# Editing a nanobody against a bacterial HEAT repeat protein

An arginine stands in the middle of a run of positively charged side chains, on a helix near the start of a bacterial HEAT repeat domain-containing protein. That helix forms one part of the site considered here. Other helices supply the rest, mixing aromatic, aliphatic and charged residues.

The target sequence: MYMSSLEERRARRNEIKLVTAALYEAKVKNEEILRVLMKVCEADREEATSAFQNEKFMLHPCRELYQYLILEKGFEEHDADVFVHTKAVRALADNKELSELSPAKMFDTINKAKK

The starting binder, a nanobody (VHH): EVQLVESGGGVVQPGRSLRLSCAASGFSVMGSEMHWVRQAPGKGLEWIGQINFYGFKQYNPSLKSLVTISRDDSTNTLYLQMNSLRAEDTAIYYCAKSSGFSRRATDLEYFDYWGKGTLVTVSS

Backbone model:
């Protein structure tokens, strides 16, 4: 009823996240991702930069890691979700450089810190 | 288990400032996207603002000059600083955790955990 501003914000936010993820997956250059977000999604520069950084340093690496855990390490979906949400997100927030590793190396690095 | 507990509400005089706290357990606020939302008597939910994984803050434009969001990793606590309070700021204030990471980019983000809220009454 009086949920429209919150719902509108969530819809806009999801729209920006989806466009960013698609462009990043297609290996579109950083400057072009920002330009498209600002033109098509009407994001300002800070908003577009934040969305790109979130995708590059957190969301994309987490999706790649999740897939690796399922397909290569034999995790059940729940266990992969738990590992990503409790270990990987914190590790990536503490150290952006982990986002540059392959999913296998990322997993090994995070898992060693556990030991 | 994820829990969010707001505190710091109470009765304050107009023009005063107030700092609300949201103590989190079961997850790290530093690795999460956190939000503040309020509900005035008889009104719907109003988004106040957010802080993301890397400290980027966004605010409801109508509240931007009046509020500041911050967090503290050592206490795993989210804060809302409110200044120059007015009667219309009387509300229940909630902190919320975004669902965060989605395994598919097409999955919609939602608030998966909410606190019980803390009441702020601005009255002379």
């Amino acid at each position: 009823m009086y949920m429209s501003s919150l719902e509108e914000r969530r819809a806009r936010r999801n729209e920006i996240k989806l466009v960013t993820a698609a462009l990043y997956e297609a290996k579109v250059k950083n400057e072009e991702i920002l330009r498209v977000l600002m033109k098509v999604c009407e994001a300002d520069r800070e908003e577009a930069t934040s969305a790109f950084q979130n995708e590059k340093f957190m969301l994309h690496p987490c999706r790649e890691l999740y897939q690796y855990l399922i397909l290569e390490k034999g995790f059940e979906e729940h266990d992969a979700d738990v590992f990503v949400h409790t270990k990987a997100v914190r590790a990536l927030a503490d150290n952006k450089e982990l986002s540059e590793l392959s999913p296998a190396k990322m997993f090994d690095t995070i898992n060693k810190a556990k030991k | 288990e994820v829990q969010l507990v707001e505190s710091g509400g109470g009765v304050v005089q107009p023009g005063r400032s107030l700092r609300l706290s949201c103590a989190a357990s079961g997850f790290s606020v530093m690795g999460s996207e956190m939000h503040w939302v309020r509900q005035a008597p008889g009104k719907g939910l109003e988004w106040i603002g957010q802080i993301n994984f890397y400290g980027f803050k966004q605010y409801n434009p109508s509240l931007k000059s009046l509020v500041t969001i911050s967090r503290d990793d050592s206490t795993n606590t989210l804060y809302l600083q409110m200044n120059s309070l007015r009667a219309e700021d009387t509300a229940i204030y909630y902190c919320a955790k975004s669902s965060g990471f989605s395994r598919r980019a097409t999955d919609l983000e939602y608030f998966d955990y909410w606190g019980k809220g803390t009441l702020v009454t601005v009255s002379s």

Numbering runs sequentially along each chain and follows no antibody scheme. All structures and changes in binding here come from computation, not measurement. Each design makes one edit to the template, meaning the best design so far, within the nanobody's binding loops: CDR1, CDR2 and CDR3.

## F53S

Problem: What happens when the binder's Phe53, in CDR2, becomes a small, polar serine?

Solution: The edit is expected to reduce affinity, so the template stays. Phe53 rests against the target's Met58 and Val89, nonpolar neighbors that suit an aromatic ring. The serine design cannot be placed reliably on the target, so lost hydrophobic packing is only a likely explanation.

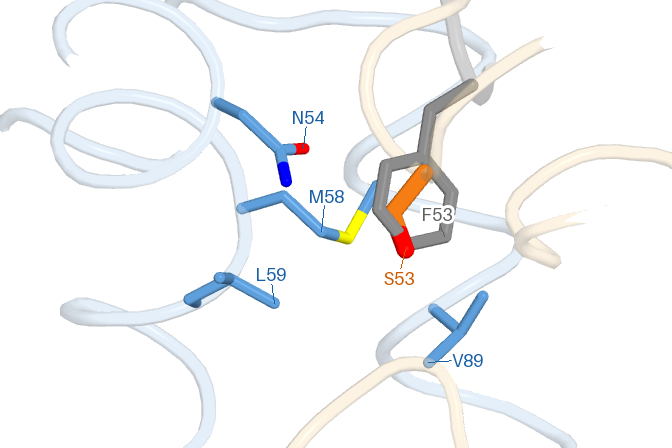
F53S, with the old side chain in gray, the new one in orange, and target Asn54, Met58, Leu59 and Val89 in blue. Only one of the repeated predictions is pictured each time, with dashes for its possible hydrogen bonds; only those that persist from model to model count as bonds in the text.

## E33R

Problem: How does the binder respond to reversing the charge of Glu33 in CDR1?

Solution: Arginine is expected to hurt badly and is not kept. Glu33 forms a salt bridge with the target's Arg13. No trustworthy pose emerges for the variant, but it would presumably put one positive charge against another.

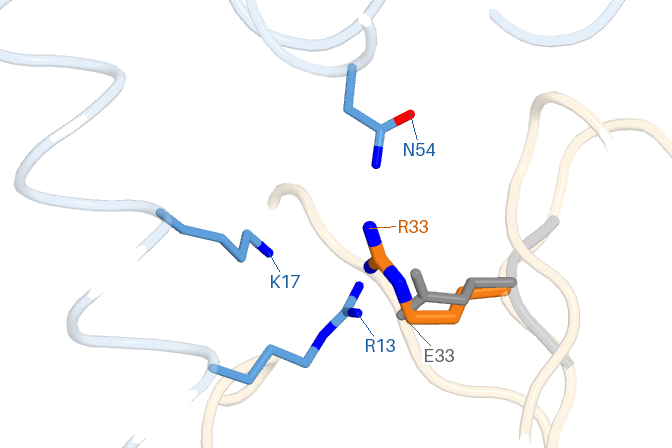
E33R, laid onto the template's pose, with target Arg13, Lys17 and Asn54.

## M30I

Problem: Does it matter if the binder's flexible Met30, in CDR1, becomes a branched isoleucine?

Solution: Predicted affinity is about the same, and methionine remains. Met30 only grazes the target's Arg90 and Ala93, while isoleucine settles against Arg90. That closer contact brings no evident benefit.

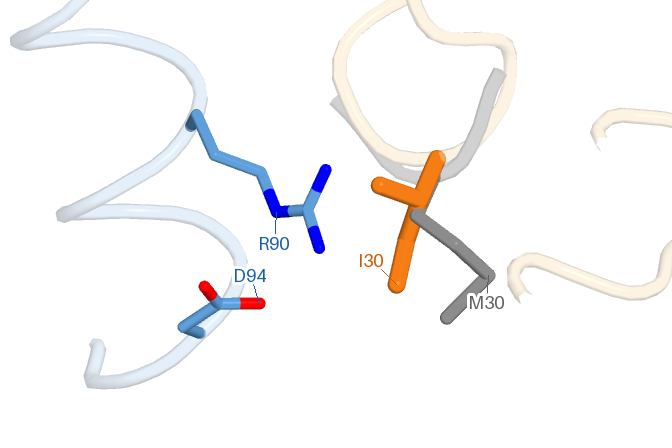
M30I beside target Arg90 and Asp94.

## Y54F

Problem: What follows from removing the hydroxyl of the binder's Tyr54 in CDR2?

Solution: This edit is expected to enhance affinity greatly, and the design becomes the template. Tyr54 hydrogen-bonds to the backbone of the target's Phe57 and lies against Phe57, Ala93 and Lys96. Phenylalanine gives up the bond, keeps the packing and adds the target's Met58. Next door, binder Phe53 gains contact with target Asn54.

A partly buried hydroxyl must shed water, and a hydrogen bond does not always repay that cost. This largely nonpolar patch probably accommodates a plain ring more comfortably.

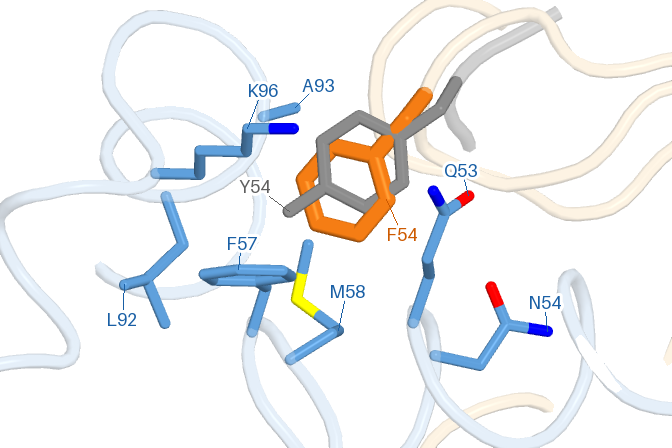
Y54F among target residues including Phe57, Met58, Ala93 and Lys96.

## H35W

Problem: What does a bulky tryptophan do in place of the binder's His35 in CDR1?

Solution: Little change in affinity is expected, so the template keeps histidine. His35 brushes the target's Arg13, whereas tryptophan packs against Leu6, Arg10 and Arg13. Binder Gln50 and Gln58 gain hydrogen bonds to target Arg9.

However, binder Leu45 and Gln50 lose their bonds to target Ser5 and Arg13, respectively, and binder Phe111 leaves target Arg10. The gains and losses may simply cancel.

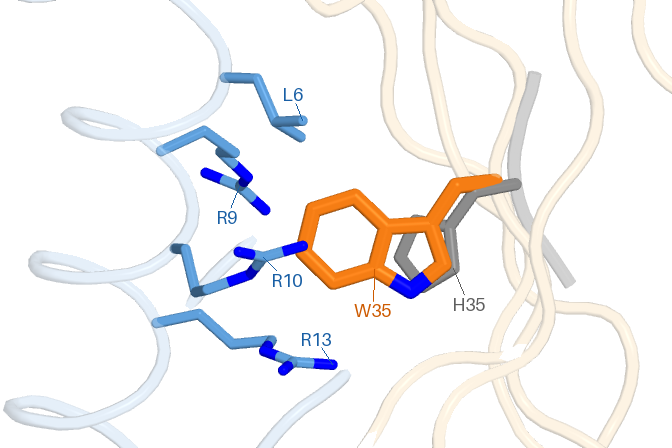
H35W with target Leu6, Arg9, Arg10 and Arg13.

## E109M

Problem: How does an uncharged methionine compare with the binder's Glu109 in CDR3?

Solution: It is expected to hurt, and glutamate stays. Both residues hydrogen-bond through their backbone to the target's Asn14, but only glutamate makes a salt bridge with target Arg13. A new bond from binder Gln58 to target Arg9 apparently cannot make up for the missing charge pair.

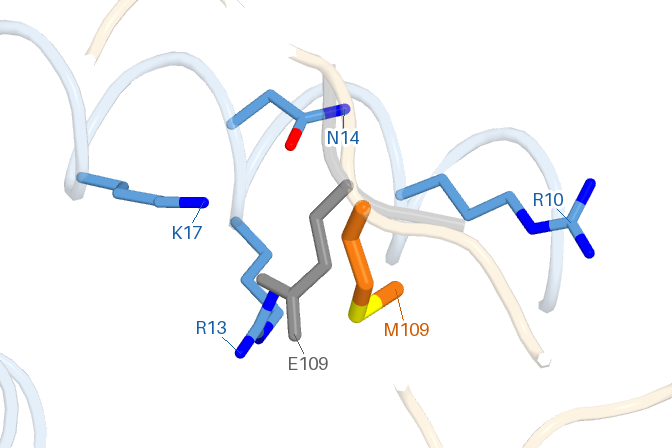
E109M facing target Arg10, Arg13, Asn14 and Lys17.

## G31M

Problem: What if the binder's Gly31, in CDR1, acquires a long methionine side chain?

Solution: The edit is expected to reduce affinity sharply and is dropped. Gly31 sits just within reach of the target's Val89 and Ala93. Methionine packs against Val89, but the salt bridge between binder framework residue Asp73 and target Arg90 disappears. The extra bulk may keep the surrounding surfaces from seating as before.

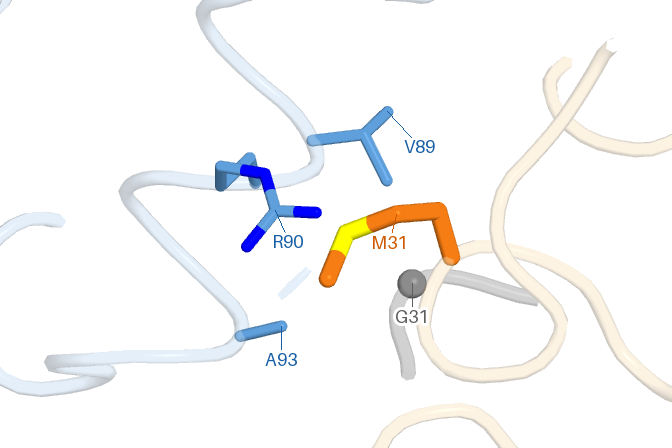
G31M near target Val89, Arg90 and Ala93.

## E33R on the Y54F template

Problem: With Phe54 in the binder, how does arginine fare at position 33?

Solution: It is again expected to hurt severely, leaving the template unchanged. Here Glu33 both pairs with the target's Arg13 and hydrogen-bonds to its Asn54. The variant has no dependable pose, so charge repulsion remains an inference.

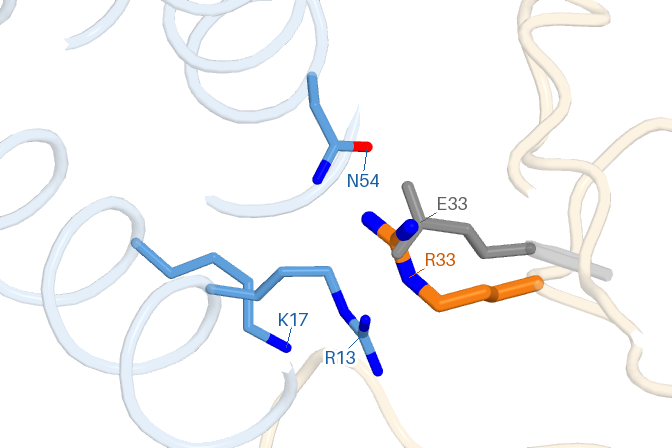
E33R with target Arg13, Lys17 and Asn54.

## F56G

Problem: What is the effect of removing the whole side chain of the binder's Phe56 in CDR2?

Solution: Glycine is expected to help, and the template now carries Y54F+F56G. Phe56 leans on the target's Gln53, while glycine makes no lasting contact with the target. The contacts alone do not explain the gain. Perhaps the ring is poorly matched to this polar surface, or glycine lets the loop relax.

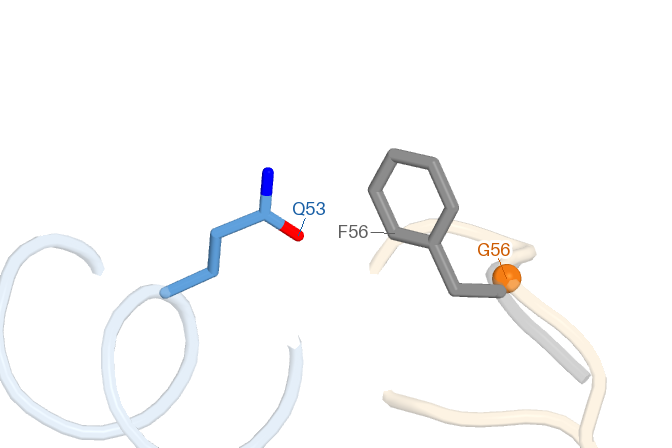
F56G next to target Gln53.

## T106S

Problem: Does trimming a methyl group from the binder's Thr106, in CDR3, make a difference?

Solution: Affinity is expected to stay roughly level, and threonine is retained. Either residue merely skims the target's Leu18, which suggests that the methyl group contributes little.

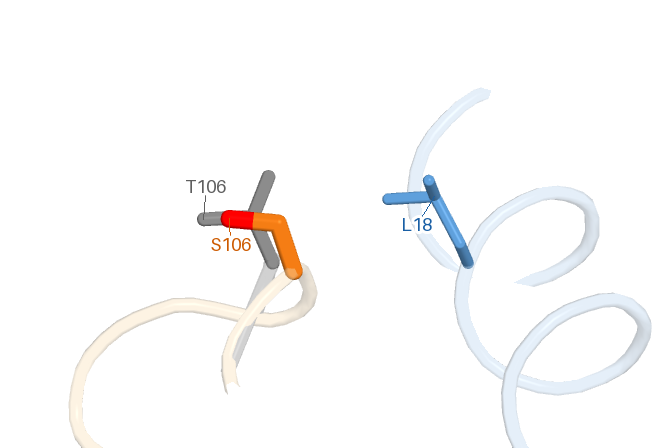
T106S beside target Leu18.

## R103Y

Problem: What comes of exchanging the binder's Arg103, in CDR3, for an aromatic tyrosine?

Solution: This design is expected to reduce affinity by a wide margin and is set aside. In the template, Arg103 lies against the target's Tyr66. Tyrosine reaches target Leu59, Cys62, Arg63, Tyr66, Val84 and His85, with a hydrogen bond to Asp81 and a backbone bond to Arg63.

The rest of the interface shifts too. Binder Phe101 trades target Arg63 for Leu59 and Val89, binder Glu33 loses its bond to target Asn54, and binder Phe111 leaves target Arg10. Tyrosine may be crowding into the patch that Phe101 already fills. It also cannot form the salt bridge that Arg103 makes with target Glu77 in the starting design.

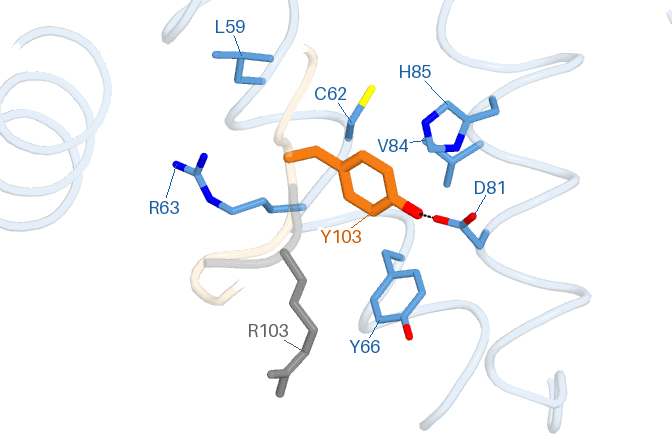
R103Y, with the old binder laid onto the new pose, among target residues including Arg63, Tyr66, Asp81 and His85.

## A105Q

Problem: How does a longer, polar glutamine do in place of the binder's Ala105 in CDR3?

Solution: The edit is expected to hurt, so alanine stays. Ala105 lightly touches the target's Leu18, Ala21 and Arg63, and glutamine retains only the glancing contact with Arg63. Binder Glu33 switches its salt bridge from target Arg13 to Lys17, binder Trp47 meets Arg13, and binder Glu109 loses its backbone bond to target Arg10. The larger residue may be nudging the loop out of position.

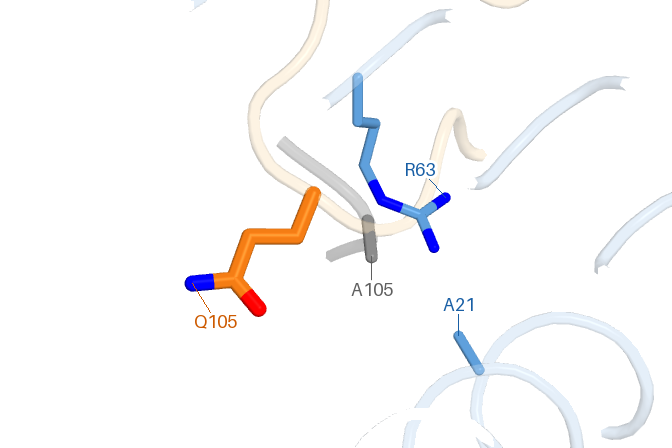
A105Q with target Ala21 and Arg63.

## A105D

Problem: What about a negatively charged aspartate at the same binder position?

Solution: Aspartate is expected to reduce affinity steeply, and the template stands. Alanine's light contacts vanish with nothing stable in their place. Binder Gln58 gains a hydrogen bond to target Arg13, but binder Phe101 and Phe111 lose their packing against target Arg63 and Arg10, respectively. Together, the two substitutions suggest that this spot suits a small, nonpolar residue.

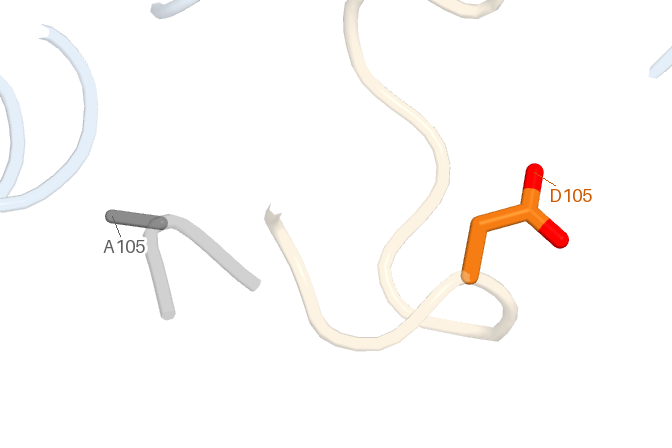
A105D, with the old binder laid onto the new pose and no target residue near enough to draw.

## E33R on the Y54F+F56G template

Problem: How does the charge reversal at binder position 33 play out once Gly56 is present?

Solution: Here too it is expected to hurt greatly, and Glu33 is kept. The edit removes the carboxylate that engages the target's Arg13 and Asn54. Although the variant's placement is uncertain, the same result across templates points to a local mismatch of charge.

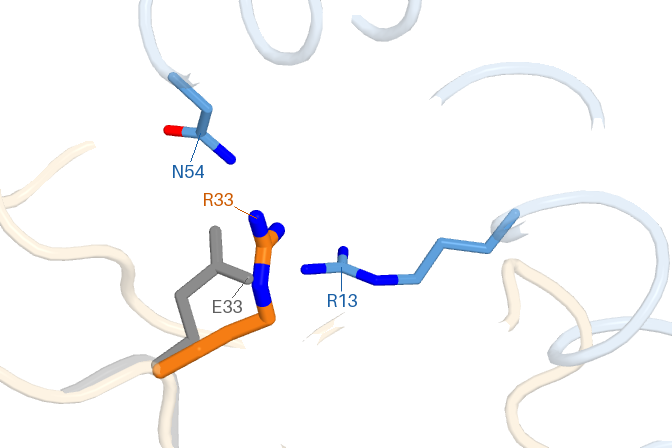
E33R, superimposed on the template's pose, with target Arg13 and Asn54.

## F101L

Problem: What changes when the binder's Phe101, in CDR3, becomes a smaller but still hydrophobic leucine?

Solution: Leucine is expected to reduce affinity and is not carried forward. Phe101 nestles among the target's Cys62, Arg63, Tyr66, Val84 and His85, and its backbone hydrogen-bonds to His85. Leucine keeps the packing with Cys62 and His85 and picks up target Val89, but loses the rest. This patch seems to favor the breadth of a flat ring.

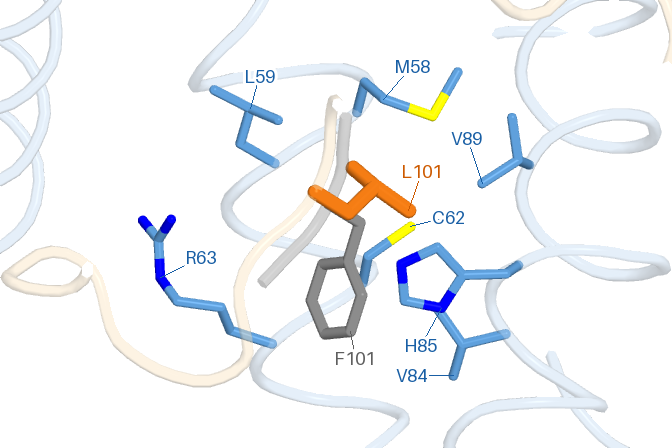
F101L among target residues including Cys62, Arg63, Val84, His85 and Val89.

## R104L

Problem: What results from replacing the binder's charged Arg104, in CDR3, with leucine?

Solution: The swap is expected to hurt, so arginine remains. Arg104 has only a faint contact with the target's Arg63, and leucine has no persistent partner. Target Arg10 also loses its bond to the backbone of binder Glu109 and its packing with binder Phe111. The effect may therefore be indirect, acting through the shape of CDR3.

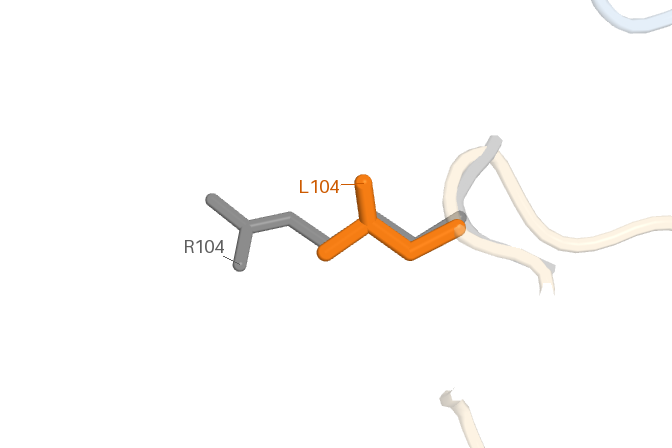
R104L, with no target residue close enough to show.

## N52Q

Problem: What does lengthening the binder's Asn52, in CDR2, by one methylene group do?

Solution: Glutamine is expected to enhance affinity, and it joins the template. Asn52 hydrogen-bonds to the target's Ser50, whereas Gln52 only brushes target Ser50 and Asn54. Binder His35 now packs against target Arg13, and binder Gln50 loses its bond to that arginine. Binder Glu33 leaves target Arg13 and Asn54 for a salt bridge with Lys17.

The rearrangement may give a better overall fit, but the contacts do not settle why. A similar switch to Lys17 accompanies the unfavorable A105Q.

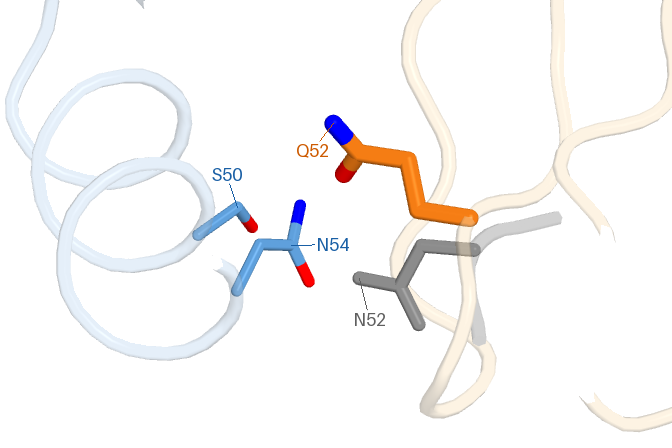
N52Q near target Ser50 and Asn54.

## N52Q+Y54F+F56G

The best design carries N52Q+Y54F+F56G, all in CDR2. Together these edits are expected to enhance affinity greatly over the start, and the interface is modelled with confidence.

Its sequence: EVQLVESGGGVVQPGRSLRLSCAASGFSVMGSEMHWVRQAPGKGLEWIGQIQFFGGKQYNPSLKSLVTISRDDSTNTLYLQMNSLRAEDTAIYYCAKSSGFSRRATDLEYFDYWGKGTLVTVSS

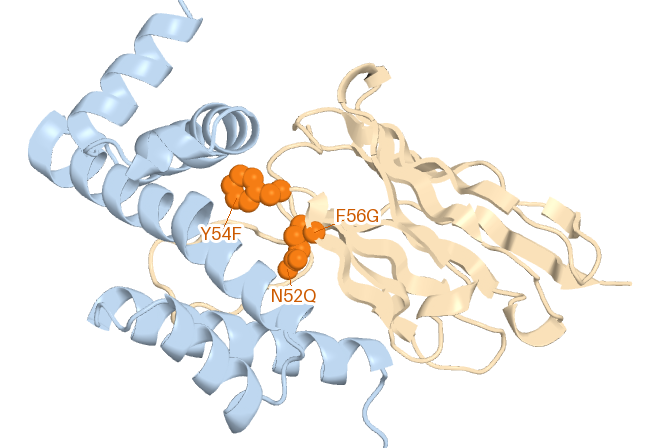
The final complex, with the target in pale blue, the binder in pale orange and the edited residues of N52Q+Y54F+F56G as orange spheres.

## What this target wants

The predictions favor aromatic rings on the target's nonpolar patches: binder Phe53 and Phe54 around target Met58, and binder Phe101 against target Cys62, Tyr66, Val84 and His85. They also favor acidic side chains at binder positions 33 and 109, facing target Arg13 and Lys17. In the final model, binder Arg103 and Asp73 pair with target Glu77 and Arg90, while binder Val37, Leu45, Trp47, Phe111 and Trp114 surround target Leu6.

Elsewhere in the binder, the predicted preferences are glutamine at 52, glycine at 31 and 56, alanine at 105, and arginine at 103 and 104. Positions 30, 35 and 106 tolerate the edits tried. The predictions argue against shrinking the rings at 53 and 101, and most strongly against a positive charge at 33, a hydroxyl on the ring at 54, bulk at 31, tyrosine at 103 or aspartate at 105.